# Fitting a minibinder to a cyanobacterial transposase family protein

The site on this target, a transposase family protein from Cyanophyceae, mixes oily side chains with charged groups and polar backbone across helices, strands and loops. The chemical problem is to displace water from that uneven surface while making up for the hydrogen bonds the water supplied. All structures and binding effects here are computed rather than measured, and they may be mistaken.

Target sequence: MVPLLSELLGLSGIDVESYQESEDGLILEVEAHRDTAICPRCGTLSHHLHQNHGYLVRDLPISHYRKTWLRVNRRQFKCSTCGKPFSEELEFVGARRVYTDRYAEVVVSEVIHSNTANVARQHGLSEDIVWSMVEYVSEKKSVLT

Starting minibinder, 69 residues: KSLSEEVLEVIDEFFEILEKNPKLLKKKKYRRIYERLEKAKEEVEMMSPKEKKLLKFLIDNQKYIISNQ

Every replacement is in the binder. Each mutant is made from the best design so far, the incumbent, and compared with it.

## Helices 3 and 4 of the binder

The starting design has no reliable placement on the target, so what its residues touch is unknown. How does predicted binding shift, if at all, with serine 67 to alanine in helix 4?

It doesn't shift appreciably, and the starting design stays. The mutant has no reliable placement either, so there are no contacts to interpret.

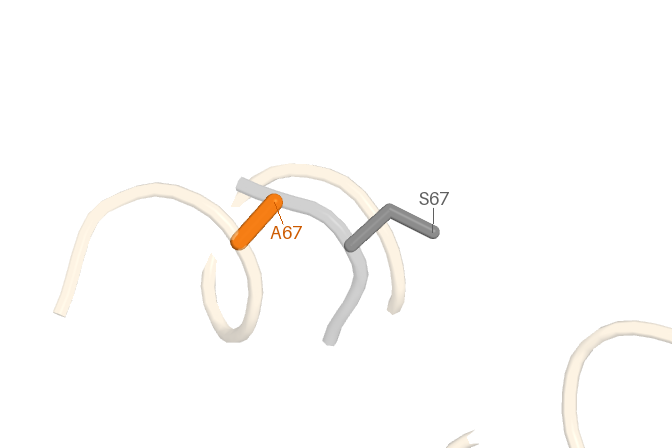
Serine 67 to alanine, with the old side chain gray and the new one orange; target residues are blue in close-ups, but none is near enough to appear here. Dashes in these pictures mark polar contacts in a single prediction; only those that persist from model to model count as bonds in the text.

Is binding lost with arginine 36 to tyrosine in helix 3 and leucine 55 to phenylalanine in helix 4?

Yes, predicted binding declines, and the pair is dropped. Both add aromatic bulk, but the docking remains uncertain and neither can be blamed alone.

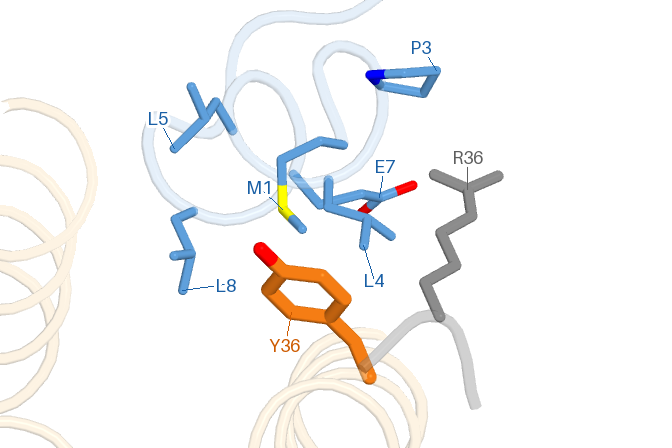
Arginine 36 to tyrosine, with target residues including Leu4, Glu7 and Leu8.

Does isoleucine 33 to asparagine, in helix 3, make the binder stick better?

No, it makes predicted binding worse, so isoleucine stays. The complex is still undefined, though a polar amide may be a poor substitute for a hydrophobic side chain in this helix.

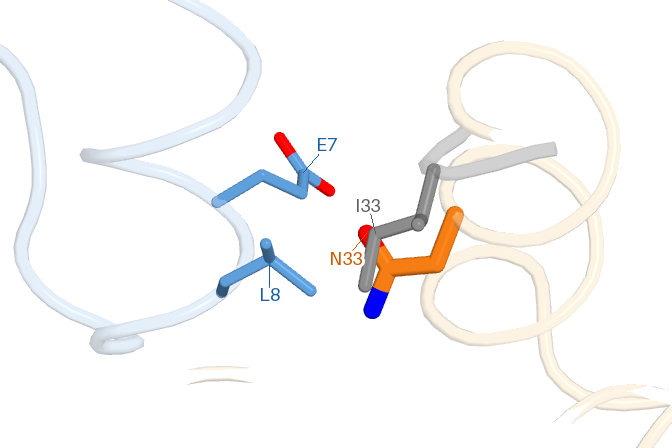
Isoleucine 33 to asparagine, with the target's Glu7 and Leu8.

How does binding respond to leucine 55 to isoleucine together with leucine 58 to valine, both in helix 4?

The prediction shifts downward, and both leucines stay. No dependable arrangement emerges. Both new side chains branch next to the backbone, which helices tend to disfavor, and that may contribute.

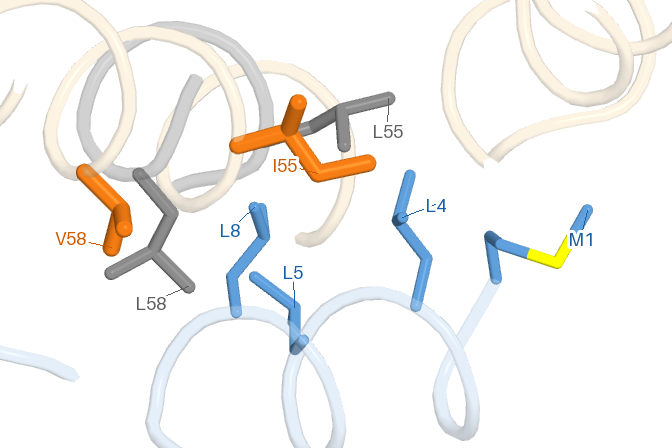
Leucine 55 to isoleucine and leucine 58 to valine, with the target's Met1, Leu4, Leu5 and Leu8.

Is binding lost with leucine 58 to tyrosine and glutamine 62 to arginine, one turn apart in helix 4?

Yes, computed binding declines, and neither is kept. Both side chains grow, but without a trustworthy complex the cause remains open.

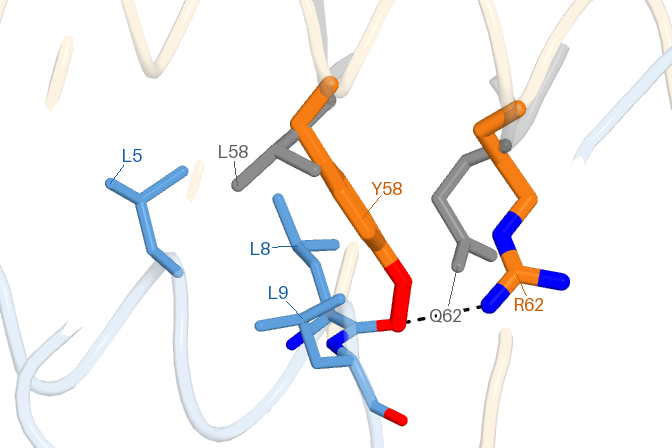
Leucine 58 to tyrosine and glutamine 62 to arginine, with the target's Leu5, Leu8 and Leu9.

Do arginine 32 to histidine in helix 3 and leucine 54 to phenylalanine in helix 4 help the binder stick?

No, modelled binding worsens, and the starting design remains the incumbent. This mutant also lacks a clear position on the target, and the two effects cannot be separated.

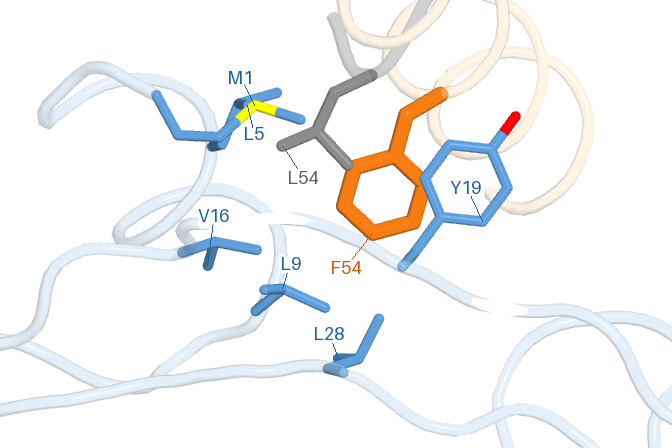
Leucine 54 to phenylalanine, with target residues including Leu5, Val16 and Tyr19.

Which way, if either, does binding move with phenylalanine 57 to leucine in helix 4?

It moves upward in the prediction, and this mutant becomes the incumbent. The binder now takes a definite position, with its Leu57 against the target's Leu26, on a strand, and Tyr65, in a loop. Leucine probably keeps the oily character of phenylalanine while fitting where a larger, rigid ring does not.

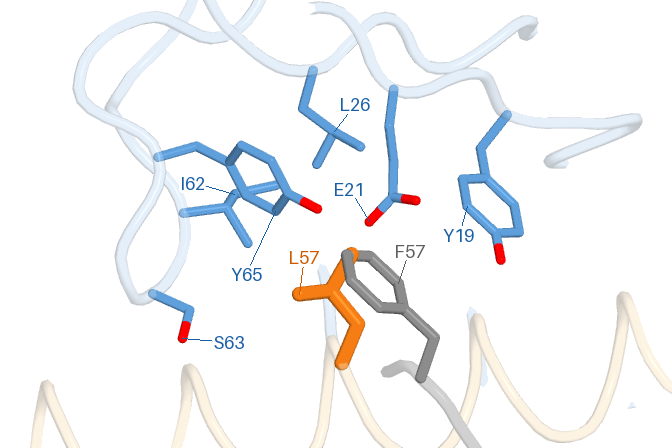
Phenylalanine 57 to leucine, with target residues including Tyr19, Leu26, Ile62 and Tyr65.

## Along the target's N-terminal helix

The binder's Leu58 rests against the target's Leu5 and Leu8. Is binding lost with leucine 58 to valine alone?

Yes, predicted binding declines sharply, and leucine stays. The binder no longer docks reliably. Valine is hydrophobic too, but is probably too short to reach both target leucines.

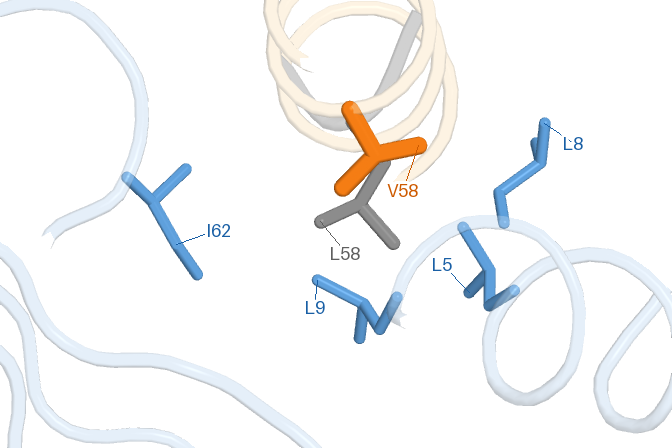
Leucine 58 to valine, with the target's Leu5, Leu8, Leu9 and Ile62.

The binder's Arg36 lies against the target's Leu4 and forms a salt bridge with its Glu7. Does arginine 36 to alanine make the binder stick better?

No, predicted binding stays roughly where it was, and the incumbent stands. Ala36 still meets the target's Leu4 but loses the salt bridge. Elsewhere, the binder's Lys50 gains a hydrogen bond to the backbone of target Tyr19, and binder Leu58 reaches target Leu9 and Ile62. Either the salt bridge contributes little or these gains offset its loss.

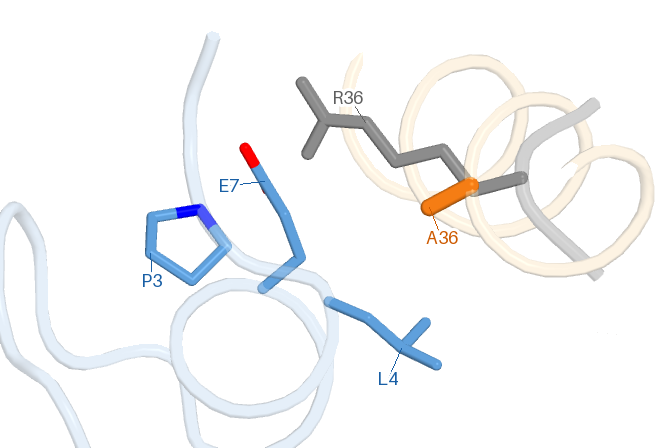
Arginine 36 to alanine, with the target's Pro3, Leu4 and Glu7.

The binder's Lys29, in helix 3, only grazes target Glu7, while binder Leu58 sits on target Leu5 and Leu8. How does binding shift with lysine 29 to phenylalanine and leucine 58 to phenylalanine?

It shifts far downward in the model, and both are discarded. The complex loses its definition. A ring at 58 may fit badly against the target's leucines, but the replacement at 29 could share responsibility.

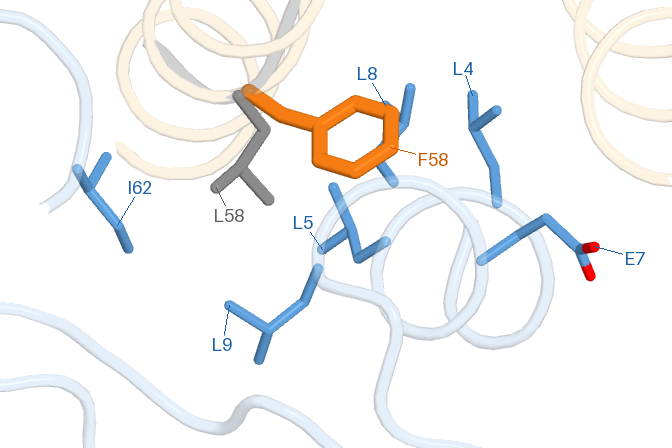
Leucine 58 to phenylalanine, laid onto the earlier design's pose, with target residues including Leu5, Leu8 and Leu9.

The binder's Met47, in a loop, touches the target's Met1. Is binding lost with methionine 47 to tryptophan?

No, it is predicted to be preserved, and with no clear gain methionine stays. Trp47 meets the same target residue, which the binder's Glu51 now touches too. The loop seems to have room for bulk without profiting from it.

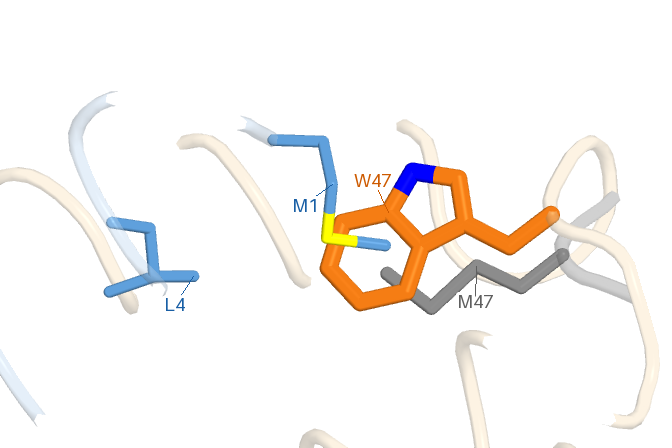
Methionine 47 to tryptophan, with the target's Met1 and Leu4.

## The middle of the binder's helix 4

The binder's Asp60 has no consistent contact with the target. Does aspartate 60 to threonine tighten the binder's hold?

No, computed binding stays about level, and aspartate is retained. Thr60 just brushes the target's Ser63, apparently too lightly to matter.

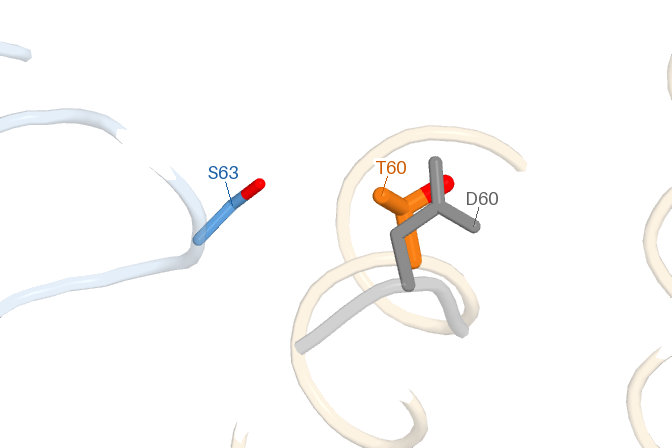
Aspartate 60 to threonine, with the target's Ser63.

What happens to binding with leucine 58 to aspartate, at the position that covers the target's Leu5 and Leu8?

Predicted binding falls steeply, and leucine stays. No credible docking survives. Burying a carboxylate against leucines would strip away its water without offering a polar partner. Taken with the valine mutant, this suggests that position 58 needs both oiliness and reach.

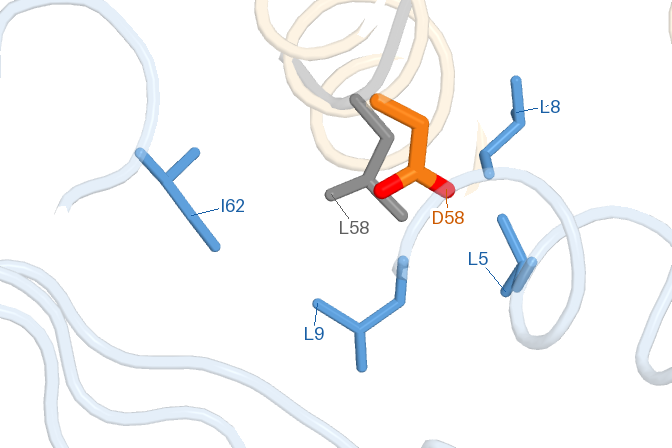
Leucine 58 to aspartate, laid onto the earlier design's pose, with the target's Leu5, Leu8, Leu9 and Ile62.

The binder's Leu57 nestles against the target's Leu26 and Tyr65. Is binding lost with leucine 57 to asparagine?

Yes, modelled binding declines, and the incumbent holds. The binder's placement becomes uncertain again. Asparagine is branched much like leucine but is polar, so being smaller than phenylalanine seems insufficient: the side chain probably has to be hydrophobic too.

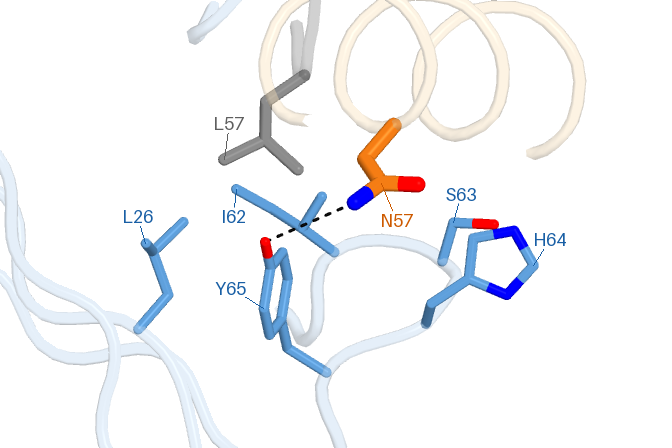
Leucine 57 to asparagine, with target residues including Leu26, Ile62 and Tyr65.

## Polar side chains around the interface

Neither the binder's Glu35, in helix 3, nor its Glu51, in helix 4, keeps steady contact with the target. Do glutamate 35 to lysine and glutamate 51 to asparagine make it stick better?

Yes, they improve predicted binding, and both pass into the new incumbent. Lys35 still has no lasting contact, Asn51 lightly touches target Met1 and Leu5, and binder Leu58 now also reaches target Leu9. These small differences do not clearly explain the gain. The more positive net charge may help, but neither replacement can take the credit alone.

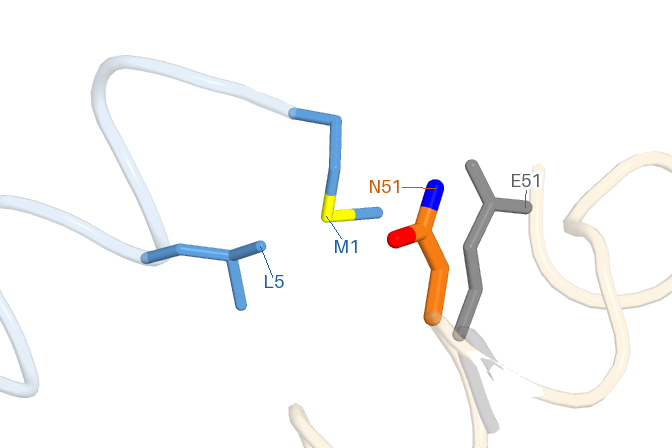
Glutamate 51 to asparagine, with the target's Met1 and Leu5.

The binder's Gln62 forms a hydrogen bond to the backbone of the target's Leu8. How does binding shift, if at all, with glutamine 62 to phenylalanine?

The prediction shifts strongly downward, so glutamine stays. Phe62 lies against target Leu8 but cannot make the hydrogen bond, and binder Leu58 loses touch with target Leu9. The bond probably holds helix 4 in position in a way that oily contact cannot.

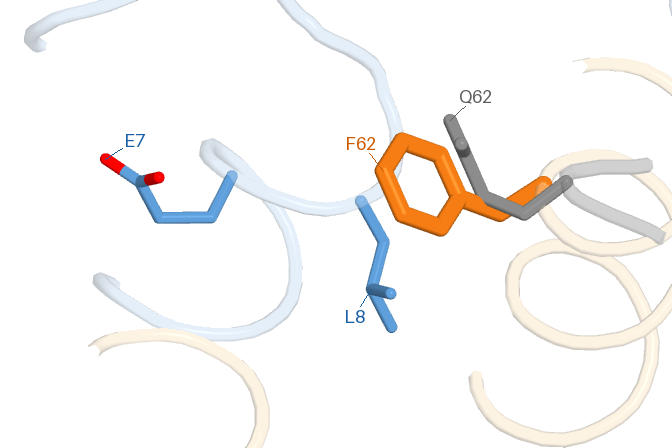
Glutamine 62 to phenylalanine, with the target's Glu7 and Leu8.

The binder's Asn51 skims target Met1 and Leu5, and binder Gln62 bonds to the backbone of target Leu8. Is binding lost with asparagine 51 to phenylalanine and glutamine 62 to aspartate?

Yes, it is expected to decline, and neither is adopted. Phe51 settles on target Leu5, while Asp62 touches target Leu8 without the hydrogen bond. Aspartate is shorter than glutamine and lacks its amide donor, which fits a need for that bond, though the effect of Phe51 is not isolated.

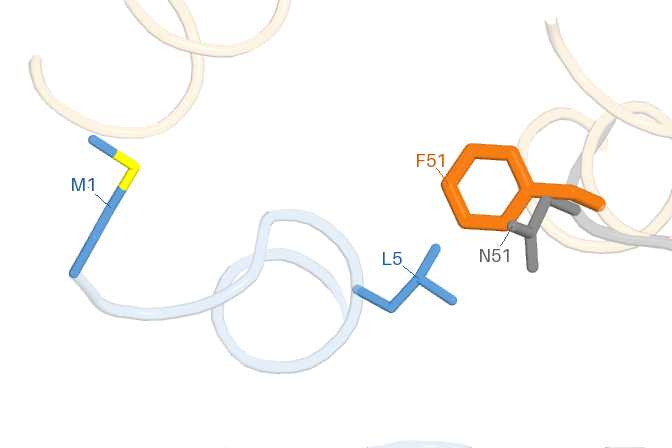
Asparagine 51 to phenylalanine, with the target's Met1 and Leu5.

The binder's Asn61, in helix 4, lies against target Ile62 and forms a hydrogen bond to the backbone of target Ser63. Does asparagine 61 to leucine make the binder stick better?

Yes, it greatly improves predicted binding, and the mutant becomes the incumbent. Leu61 gives up the hydrogen bond and fits against the target's Leu9, Leu60 and Ile62. Binder Asp60 now touches target Ser63 and hydrogen-bonds to it, and binder Gln62 adds close contact with target Leu8, while binder Leu54 parts from target Val16. Leucine probably fills an oily hollow between the target's helix and loop, with Asp60 making up for the lost polar contact.

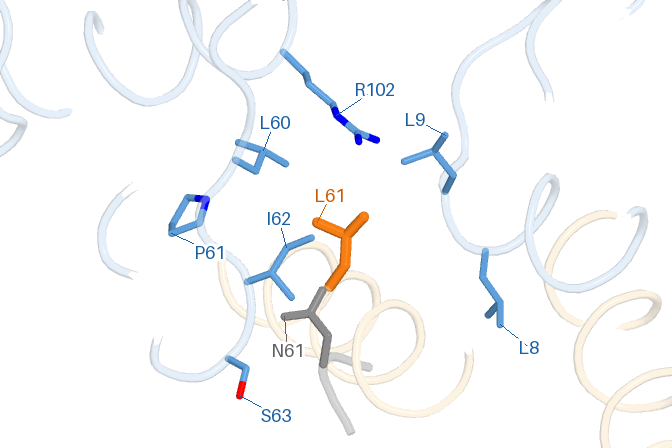
Asparagine 61 to leucine, with target residues including Leu9, Leu60, Ile62 and Ser63.

## The interface as a whole

That mutant is the best design overall, with a confidently modelled interface and far better predicted binding than the start. It carries glutamate 35 to lysine, glutamate 51 to asparagine, phenylalanine 57 to leucine and asparagine 61 to leucine.

Final sequence: KSLSEEVLEVIDEFFEILEKNPKLLKKKKYRRIYKRLEKAKEEVEMMSPKNKKLLKLLIDLQKYIISNQ

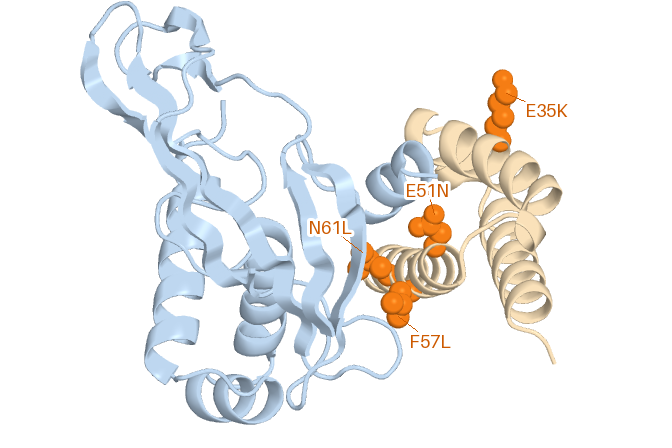
The whole final complex, with the target pale blue, the binder pale orange and side chains that differ from the start as orange spheres.

The predictions favor a leucine-rich face on the binder's helix 4. Leu57 meets target Tyr19, Leu26, Ile62 and Tyr65; Leu58 covers target Leu5, Leu8 and Leu9; and Leu61 spans target Leu9, Leu60 and Ile62. The binder's Leu54, Leu55, Tyr64 and Ile65 extend this surface, and its Ile33 and Leu37 join from helix 3. Of these six, only Ile33 is tested alone.

Among polar contacts, the predictions most clearly favor glutamine at binder position 62, bonded to the backbone of target Leu8. The binder's Arg32 and Arg36 form salt bridges with target Glu7, though the one from Arg36 appears dispensable in an earlier incumbent. Lysine at binder position 35 and asparagine at 51 are supported only as a pair.

The predictions argue against asparagine at binder positions 33, 57 and 61, phenylalanine at 57 and 62, and a short or charged side chain at 58, where rings are also suspect. They favor leucine-sized hydrophobic side chains on the target's oily patch, with an amide beside them that can reach the target's backbone.